Interviewer: What is the target, and where does the binder sit?

Designer: It is a phage gp6-like head-tail connector protein from bacteria. The binder, a nanobody, sits against a mostly helical surface mixing charged and hydrophobic side chains. Every structure and outcome here is computed, not measured.

Interviewer: The target sequence is: MDEKVYFRLSYETMTADTEDFINGCLERAGRADCNDPDAEIAWARSAIELWYHLAMAGRAPEDVADRDHLRLTGMLLRAPTAEQRSWQQ

The starting nanobody is: QVQLVESGGGLVQAGGSLRLSCAASGFTLDYAILRWYRQAPGKEREWVAAIFWYLSSAYYADSVKGRFTISRDNAKNTVYLQMNSLKPEDTAVYYCNVKGLTEDGEELEYWGQGTQVTVSA

The predicted pose of the binder on its target:
């Protein structure tokens, strides 16, 4: 009775869905009425780290996963905070 | 000038231990992934262990799990590889590799020159 549940998720689909999640966090963090932009960035960062853990567990090629990790992290580093956006207005 | 300098290699008998060091200089390692790779004569280079500079998460190739431990000391800009229960098949040149982002978001990658580890039967 102890059957494992299996599903199919390509590396590419997992990465794209993670990126969509991150973009949602960045969009909310970018709103002038966002109450806690730093929390949204922290959630995006945690999602990247979980994604990388899963990529390594799934035996993704390390150079591919490392490059995508850097790309996703770069999205967070370049995102303006609500304070920075208010200066631009 | 960016440099990665490996040290700590040498000759050791099977079952022994060594600790490798990778000292980084010439840049800040805020958003970096460090990996140890190894290459035996006539073989392709293979990754061994990885650690993030800003997190405690570590990853290992199956062939070394339970025997090797990667760690870092951010104050010294140094990454370590503790190698226990060494086997002759661990004989290789061990390389430190860093992948990271500049402050401008450009991807960078650096390699050390390697340190020889020889494990005798």
């Amino acid at each position: 009775m102890d059957e494992k549940v299996y599903f199919r998720l390509s590396y590419e689909t997992m990465t794209a869905d993670t990126e969509d999640f991150i973009n949602g966090c960045l969009e909310r963090a970018g709103r002038a009425d966002c109450n806690d932009p730093d929390a949204e960035i922290a959630w995006a960062r945690s999602a990247i780290e979980l994604w990388y853990h899963l990529a390594m567990a799934g035996r993704a090629p390390e150079d591919v996963a490392d490059r995508d990790h850097l790309r996703l992290t770069g999205m967070l580093l370049r995102a303006p905070t609500a304070e920075q956006r208010s200066w631009q207005q | 000038q960016v440099q990665l300098v490996e040290s700590g290699g040498g000759l050791v008998q099977a079952g022994g231990s060594l600790r490798l060091s990778c000292a980084a200089s010439g840049f800040t390692l805020d958003y970096a992934i460090l990996r140890w790779y190894r290459q035996a004569p006539g073989k392709e280079r293979e990754w061994v262990a990885a650690i993030f500079w800003y997190l405690s998460s570590a990853y290992y190739a199956d062939s070394v799990k339970g025997r090797f431990t990667i760690s870092r000391d951010n104050a010294k800009n140094t990454v370590y590889l503790q190698m226990n229960s060494l086997k002759p098949e661990d004989t290789a040149v061990y390389y430190c590799n860093v992948k990271g982002l500049t402050e401008d978001g450009e991807e960078l990658e650096y390699w050390g020159q390697g340190t020889q580890v020889t494990v005798s039967a």

Numbering runs sequentially along each chain, and every swap is in the binder. What about tyrosine 31 to glutamate with tyrosine 59 to tryptophan?

Designer: The calculation strongly disfavors this against the parent, meaning the best design so far. Binder Tyr31 lies against target Thr73 and Leu77, and binder Tyr59 against target Tyr52, His53 and Met56. The variant has no reliable placement, and neither swap can be blamed alone.

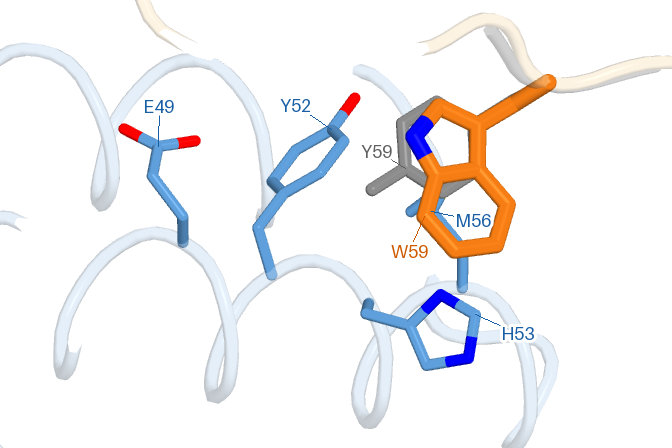
Tyrosine 59 to tryptophan, overlaid on the parent's pose, with the old side chain gray, the new orange, and target Glu49, Tyr52, His53 and Met56 blue. Dashes in these pictures mark polar contacts in a single prediction; a bond that most other predictions lack is treated as absent in the text.

Interviewer: And glycine 100 to tyrosine?

Designer: It is expected to reduce affinity sharply. This CDR3 glycine only grazes target Leu70, and with tyrosine the binding mode becomes uncertain. The contacts do not explain why.

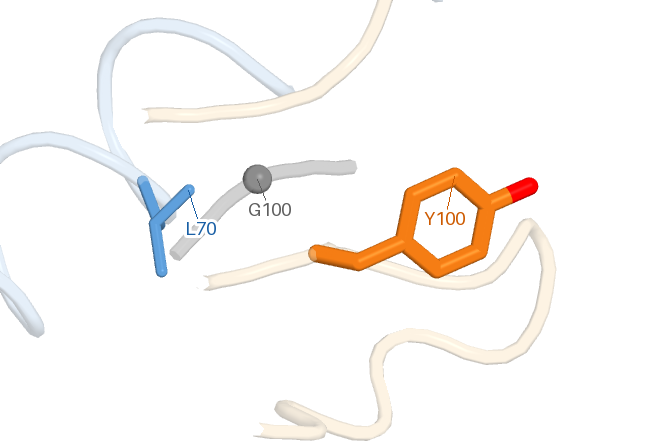
Glycine 100 to tyrosine, beside target Leu70.

Interviewer: Phenylalanine 52 to threonine?

Designer: This is favored by the calculation and becomes the parent. The CDR2 ring rests on target Tyr52 and His69. Threonine keeps the former contact and hydrogen bonds to target Glu49, as does binder Leu55's backbone. Those bonds may outweigh a hydrogen bond and a salt bridge lost elsewhere.

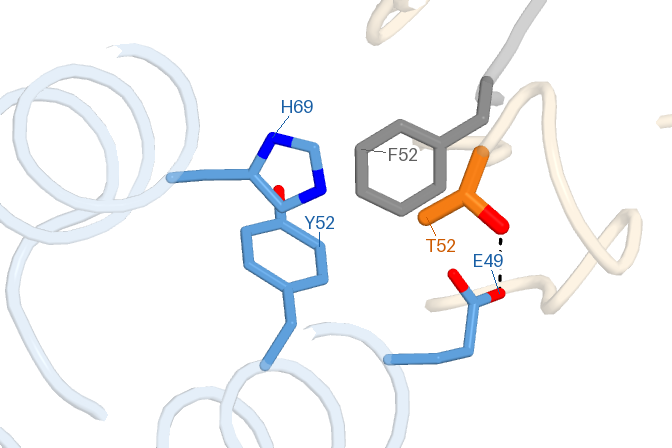
Phenylalanine 52 to threonine, with target Glu49, Tyr52 and His69.

Interviewer: How about tyrosine 31 to tryptophan, leucine 55 to lysine, leucine 101 to glycine and threonine 102 to tyrosine?

Designer: Predicted affinity falls steeply, and no dependable complex emerges. Glycine removes a side chain covering target Leu70, Thr73 and Leu77, a plausible cost, though any of the four could contribute.

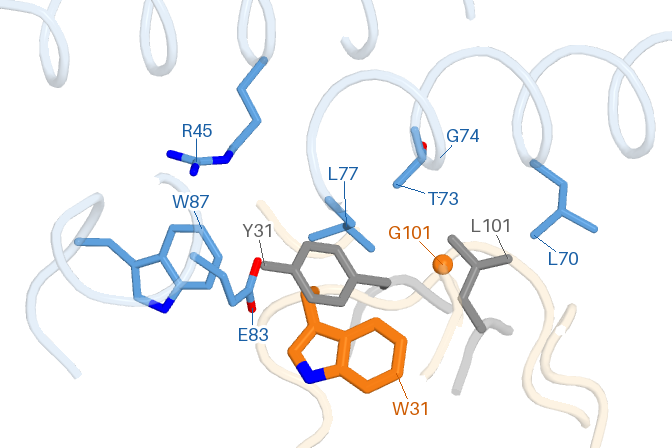
Tyrosine 31 to tryptophan and leucine 101 to glycine, near target Arg45, Leu70, Thr73 and Leu77.

Interviewer: Serine 57 to histidine with tyrosine 59 to leucine?

Designer: The pair is heavily disfavored by the calculation. Histidine trades serine's hydrogen bond to target Glu49 for one to target His53, while leucine keeps tyrosine's partners. Binder Arg35 also loses its hydrogen bond to target Tyr52, which may matter.

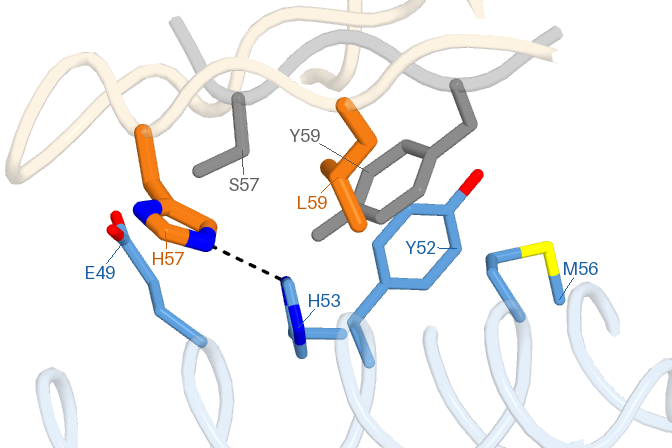
Serine 57 to histidine and tyrosine 59 to leucine, with target Glu49, Tyr52, His53 and Met56.

Interviewer: What does isoleucine 33 to tyrosine do?

Designer: It is expected to reduce affinity greatly. This CDR1 isoleucine touches target Tyr52, Asp66 and His69, and tyrosine retains only the last. Binder Arg35 and Tyr37 lose contacts too, suggesting that the ring crowds its neighbors.

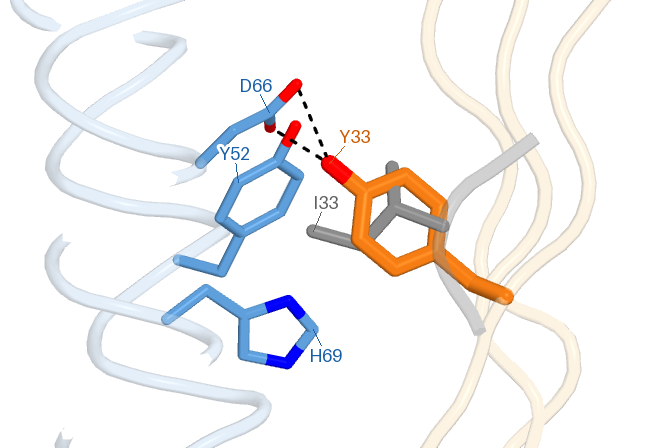
Isoleucine 33 to tyrosine, with target Tyr52, Asp66 and His69.

Interviewer: Tyrosine 31 to leucine?

Designer: The calculation disfavors it. On the target, leucine keeps Thr73 but exchanges Leu77 for Arg45. New salt bridges appear elsewhere, but perhaps cannot repay losing binder Leu55's backbone bond and binder Ile33's contact with target Asp66.

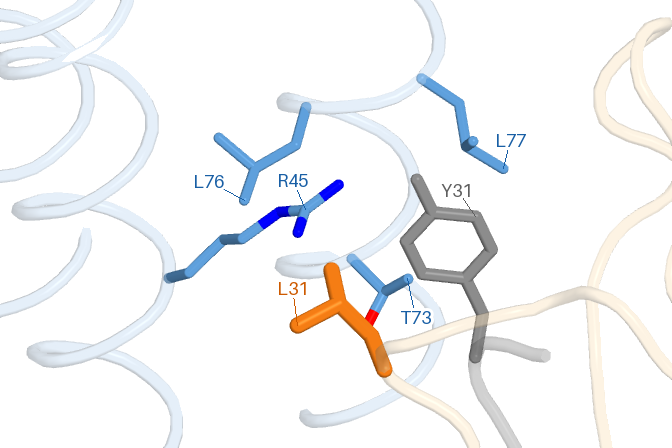
Tyrosine 31 to leucine, near target Arg45, Thr73 and Leu77.

Interviewer: What about arginine 35 to glutamate, tyrosine 59 to methionine, glycine 100 to histidine and leucine 101 to serine?

Designer: Together they are expected to reduce affinity severely, leaving no trustworthy binding geometry. The arginine forms a salt bridge with target Asp66 and lies against target Glu62. Glutamate would probably repel both, though its share cannot be separated from the others'.

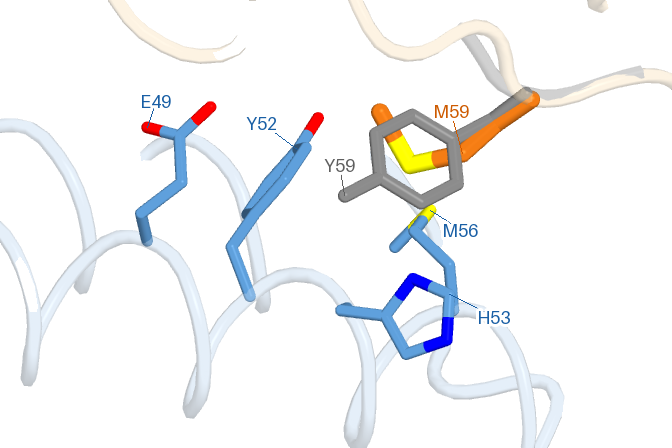
Tyrosine 59 to methionine, overlaid on the parent's pose, with target Tyr52, His53 and Met56.

Interviewer: Threonine 102 to arginine?

Designer: Predicted affinity is about unchanged, so the parent stays. Either residue merely brushes target Leu77, and the added charge finds no partner.

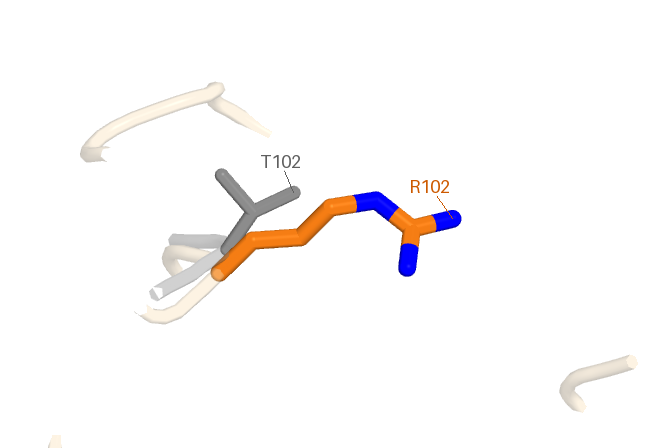
Threonine 102 to arginine, with no target residue close enough to draw.

Interviewer: Tyrosine 31 to asparagine with glutamate 107 to isoleucine?

Designer: This design is expected to enhance affinity, and both swaps carry forward. On the target, asparagine keeps Thr73, gives up Leu77 and hydrogen bonds to Arg45. Isoleucine meets target Leu70 as glutamate does, but is a more natural partner for a hydrophobic side chain. Either change could account for the gain.

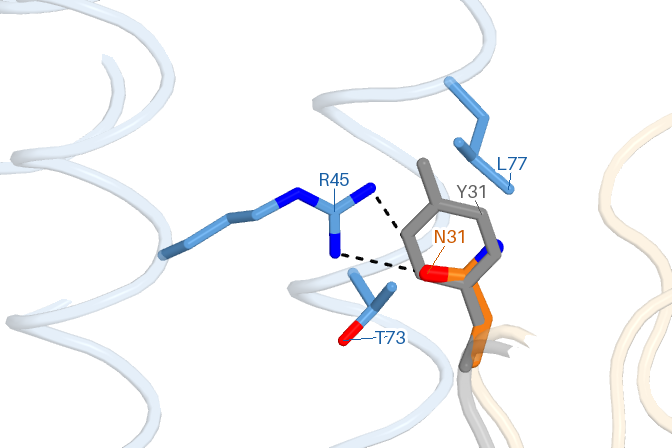
Tyrosine 31 to asparagine, with target Arg45, Thr73 and Leu77.

Interviewer: Tyrosine 59 to tryptophan with aspartate 104 to proline?

Designer: That is disfavored by the calculation. Tryptophan keeps tyrosine's partners, and position 104 only skims target Arg78 either way. Binder Thr52 and Leu55 lose contacts with target Glu49, so the larger ring may displace CDR2, although proline could also strain CDR3.

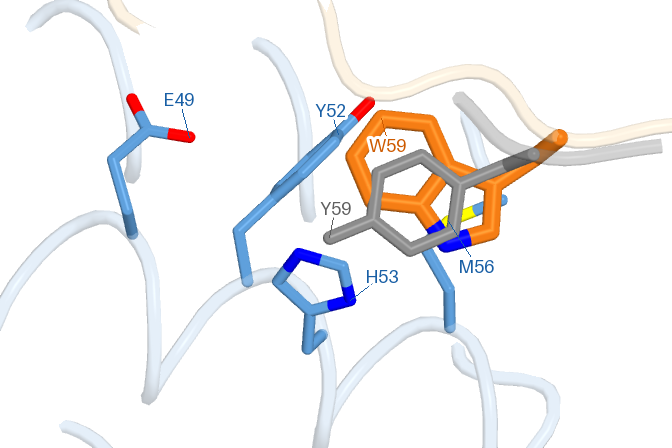
Tyrosine 59 to tryptophan, with target Glu49, Tyr52, His53 and Met56.

Interviewer: And leucine 34 to phenylalanine, glycine 100 to tyrosine, threonine 102 to aspartate and glycine 105 to leucine?

Designer: The calculation favors this design, making it the parent. Position 105 trades a backbone hydrogen bond to target Arg78 for packing against target Leu77 and Arg78, and binder Lys99 gains a salt bridge to target Asp63. These may explain the gain, though no swap is isolated. Positions 34 and 102 make no lasting target contact. Binder Tyr100 hardly reaches target Leu70 and is tolerated here, so its earlier cost seems to depend on context.

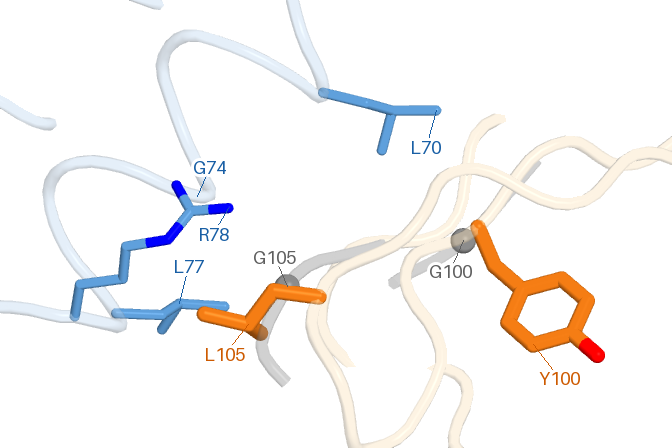
Glycine 105 to leucine and glycine 100 to tyrosine, with target Leu70, Leu77 and Arg78.

Interviewer: Serine 57 to arginine, tyrosine 59 to methionine, tyrosine 100 to phenylalanine and leucine 105 to serine?

Designer: A large reduction in affinity is expected. Arginine gains a salt bridge to target Glu49, but methionine loses target His53, and serine gives up leucine's packing on target Leu77 and Arg78. Position 100 stays peripheral. The losses, including binder Asn31's hydrogen bond, apparently outweigh the new charge pair.

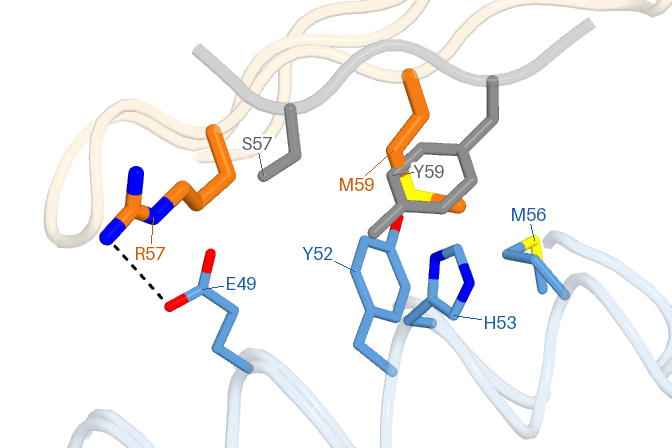
Tyrosine 59 to methionine and serine 57 to arginine, with target Glu49, Tyr52, His53 and Met56.

Interviewer: Serine 57 to tyrosine with leucine 101 to phenylalanine?

Designer: The calculation disfavors the pair. Position 57 still scarcely meets target Glu49, while phenylalanine adds target Gly74 and Leu77 to leucine's contacts. However, binder Lys99 loses its salt bridge to target Asp63, so the added bulk may shift CDR3.

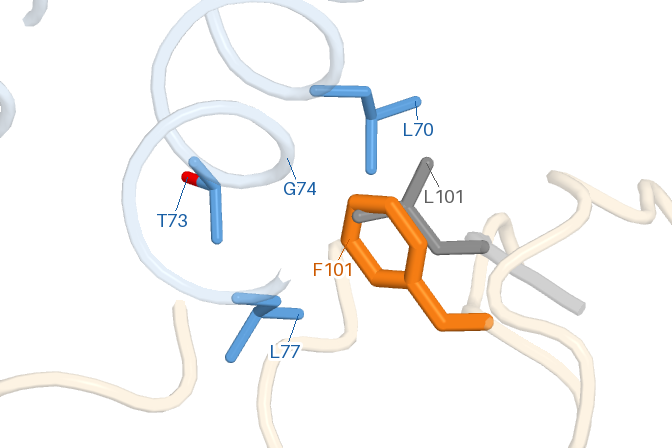
Leucine 101 to phenylalanine, with target Leu70, Thr73, Gly74 and Leu77.

Interviewer: Arginine 35 to tyrosine, threonine 52 to serine, tyrosine 100 to histidine and glutamate 109 to aspartate?

Designer: These are strongly disfavored by the calculation. Tyrosine hydrogen bonds to target Tyr52 and Asp66 but cannot supply arginine's salt bridge, and the shorter aspartate loses glutamate's bridge to target Arg67. Serine leaves target Tyr52, while histidine remains marginal. The whole binder shifts, perhaps because both charge pairs are gone.

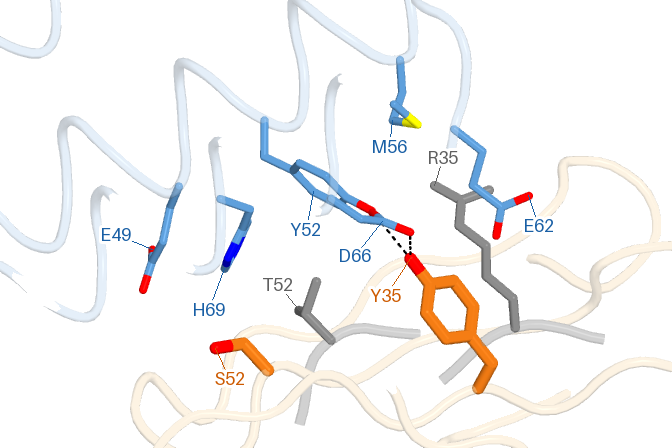
Arginine 35 to tyrosine and threonine 52 to serine, with target Tyr52, Glu62, Asp66 and His69.

Interviewer: Leucine 55 to methionine?

Designer: The calculation is roughly neutral, and the parent stays. These similarly sized side chains both lie against target Glu49.

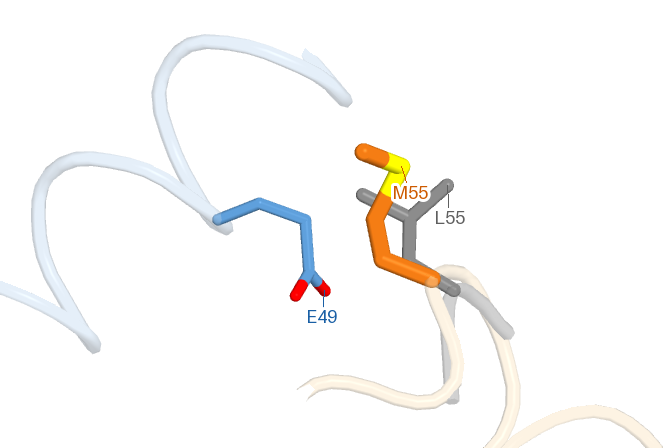
Leucine 55 to methionine, beside target Glu49.

Interviewer: Isoleucine 33 to leucine?

Designer: Little change in affinity is expected, so isoleucine remains. Both isomers touch target Asp66 and His69, and new CDR2 hydrogen bonds to target Glu49 bring no clear benefit.

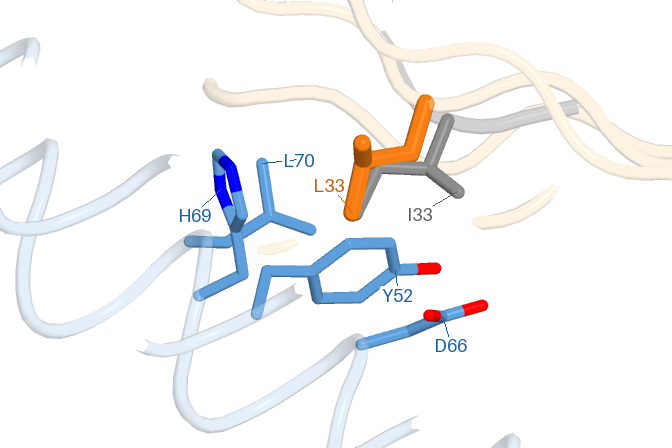
Isoleucine 33 to leucine, with target Tyr52, Asp66, His69 and Leu70.

Interviewer: Which design is best overall?

Designer: The one carrying Asn31, Phe34, Thr52, Tyr100, Asp102, Leu105 and Ile107. The calculation strongly favors it over the start and models its interface confidently. Its sequence is: QVQLVESGGGLVQAGGSLRLSCAASGFTLDNAIFRWYRQAPGKEREWVAAITWYLSSAYYADSVKGRFTISRDNAKNTVYLQMNSLKPEDTAVYYCNVKYLDEDLEILEYWGQGTQVTVSA

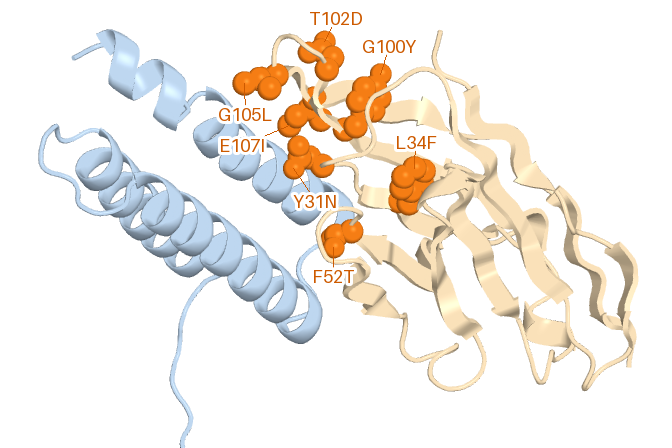
The final complex, with the target pale blue, the binder pale orange and the changed side chains as orange spheres.

Interviewer: What does this target want from a binder?

Designer: The predictions favor positive charge at its acidic patch: binder Arg35 and Lys99 pair with target Asp66, and Lys99 also with target Asp63. Nearby, the binder's framework Tyr37 and Trp47 lie against target Glu62, and binder Glu109 pairs with target Arg67.

They also favor aliphatic side chains at binder positions 101, 105 and 107, covering target Leu70 and Leu77, and small polar residues at 31 and 52. Tyrosine remains the choice at 59, although its replacements all come with other swaps, and 33 accepts isoleucine or leucine.

The predictions argue against tyrosine at 33 and, less directly, against enlarging 57, removing the positive charge at 35, or shrinking the leucines at 101 and 105.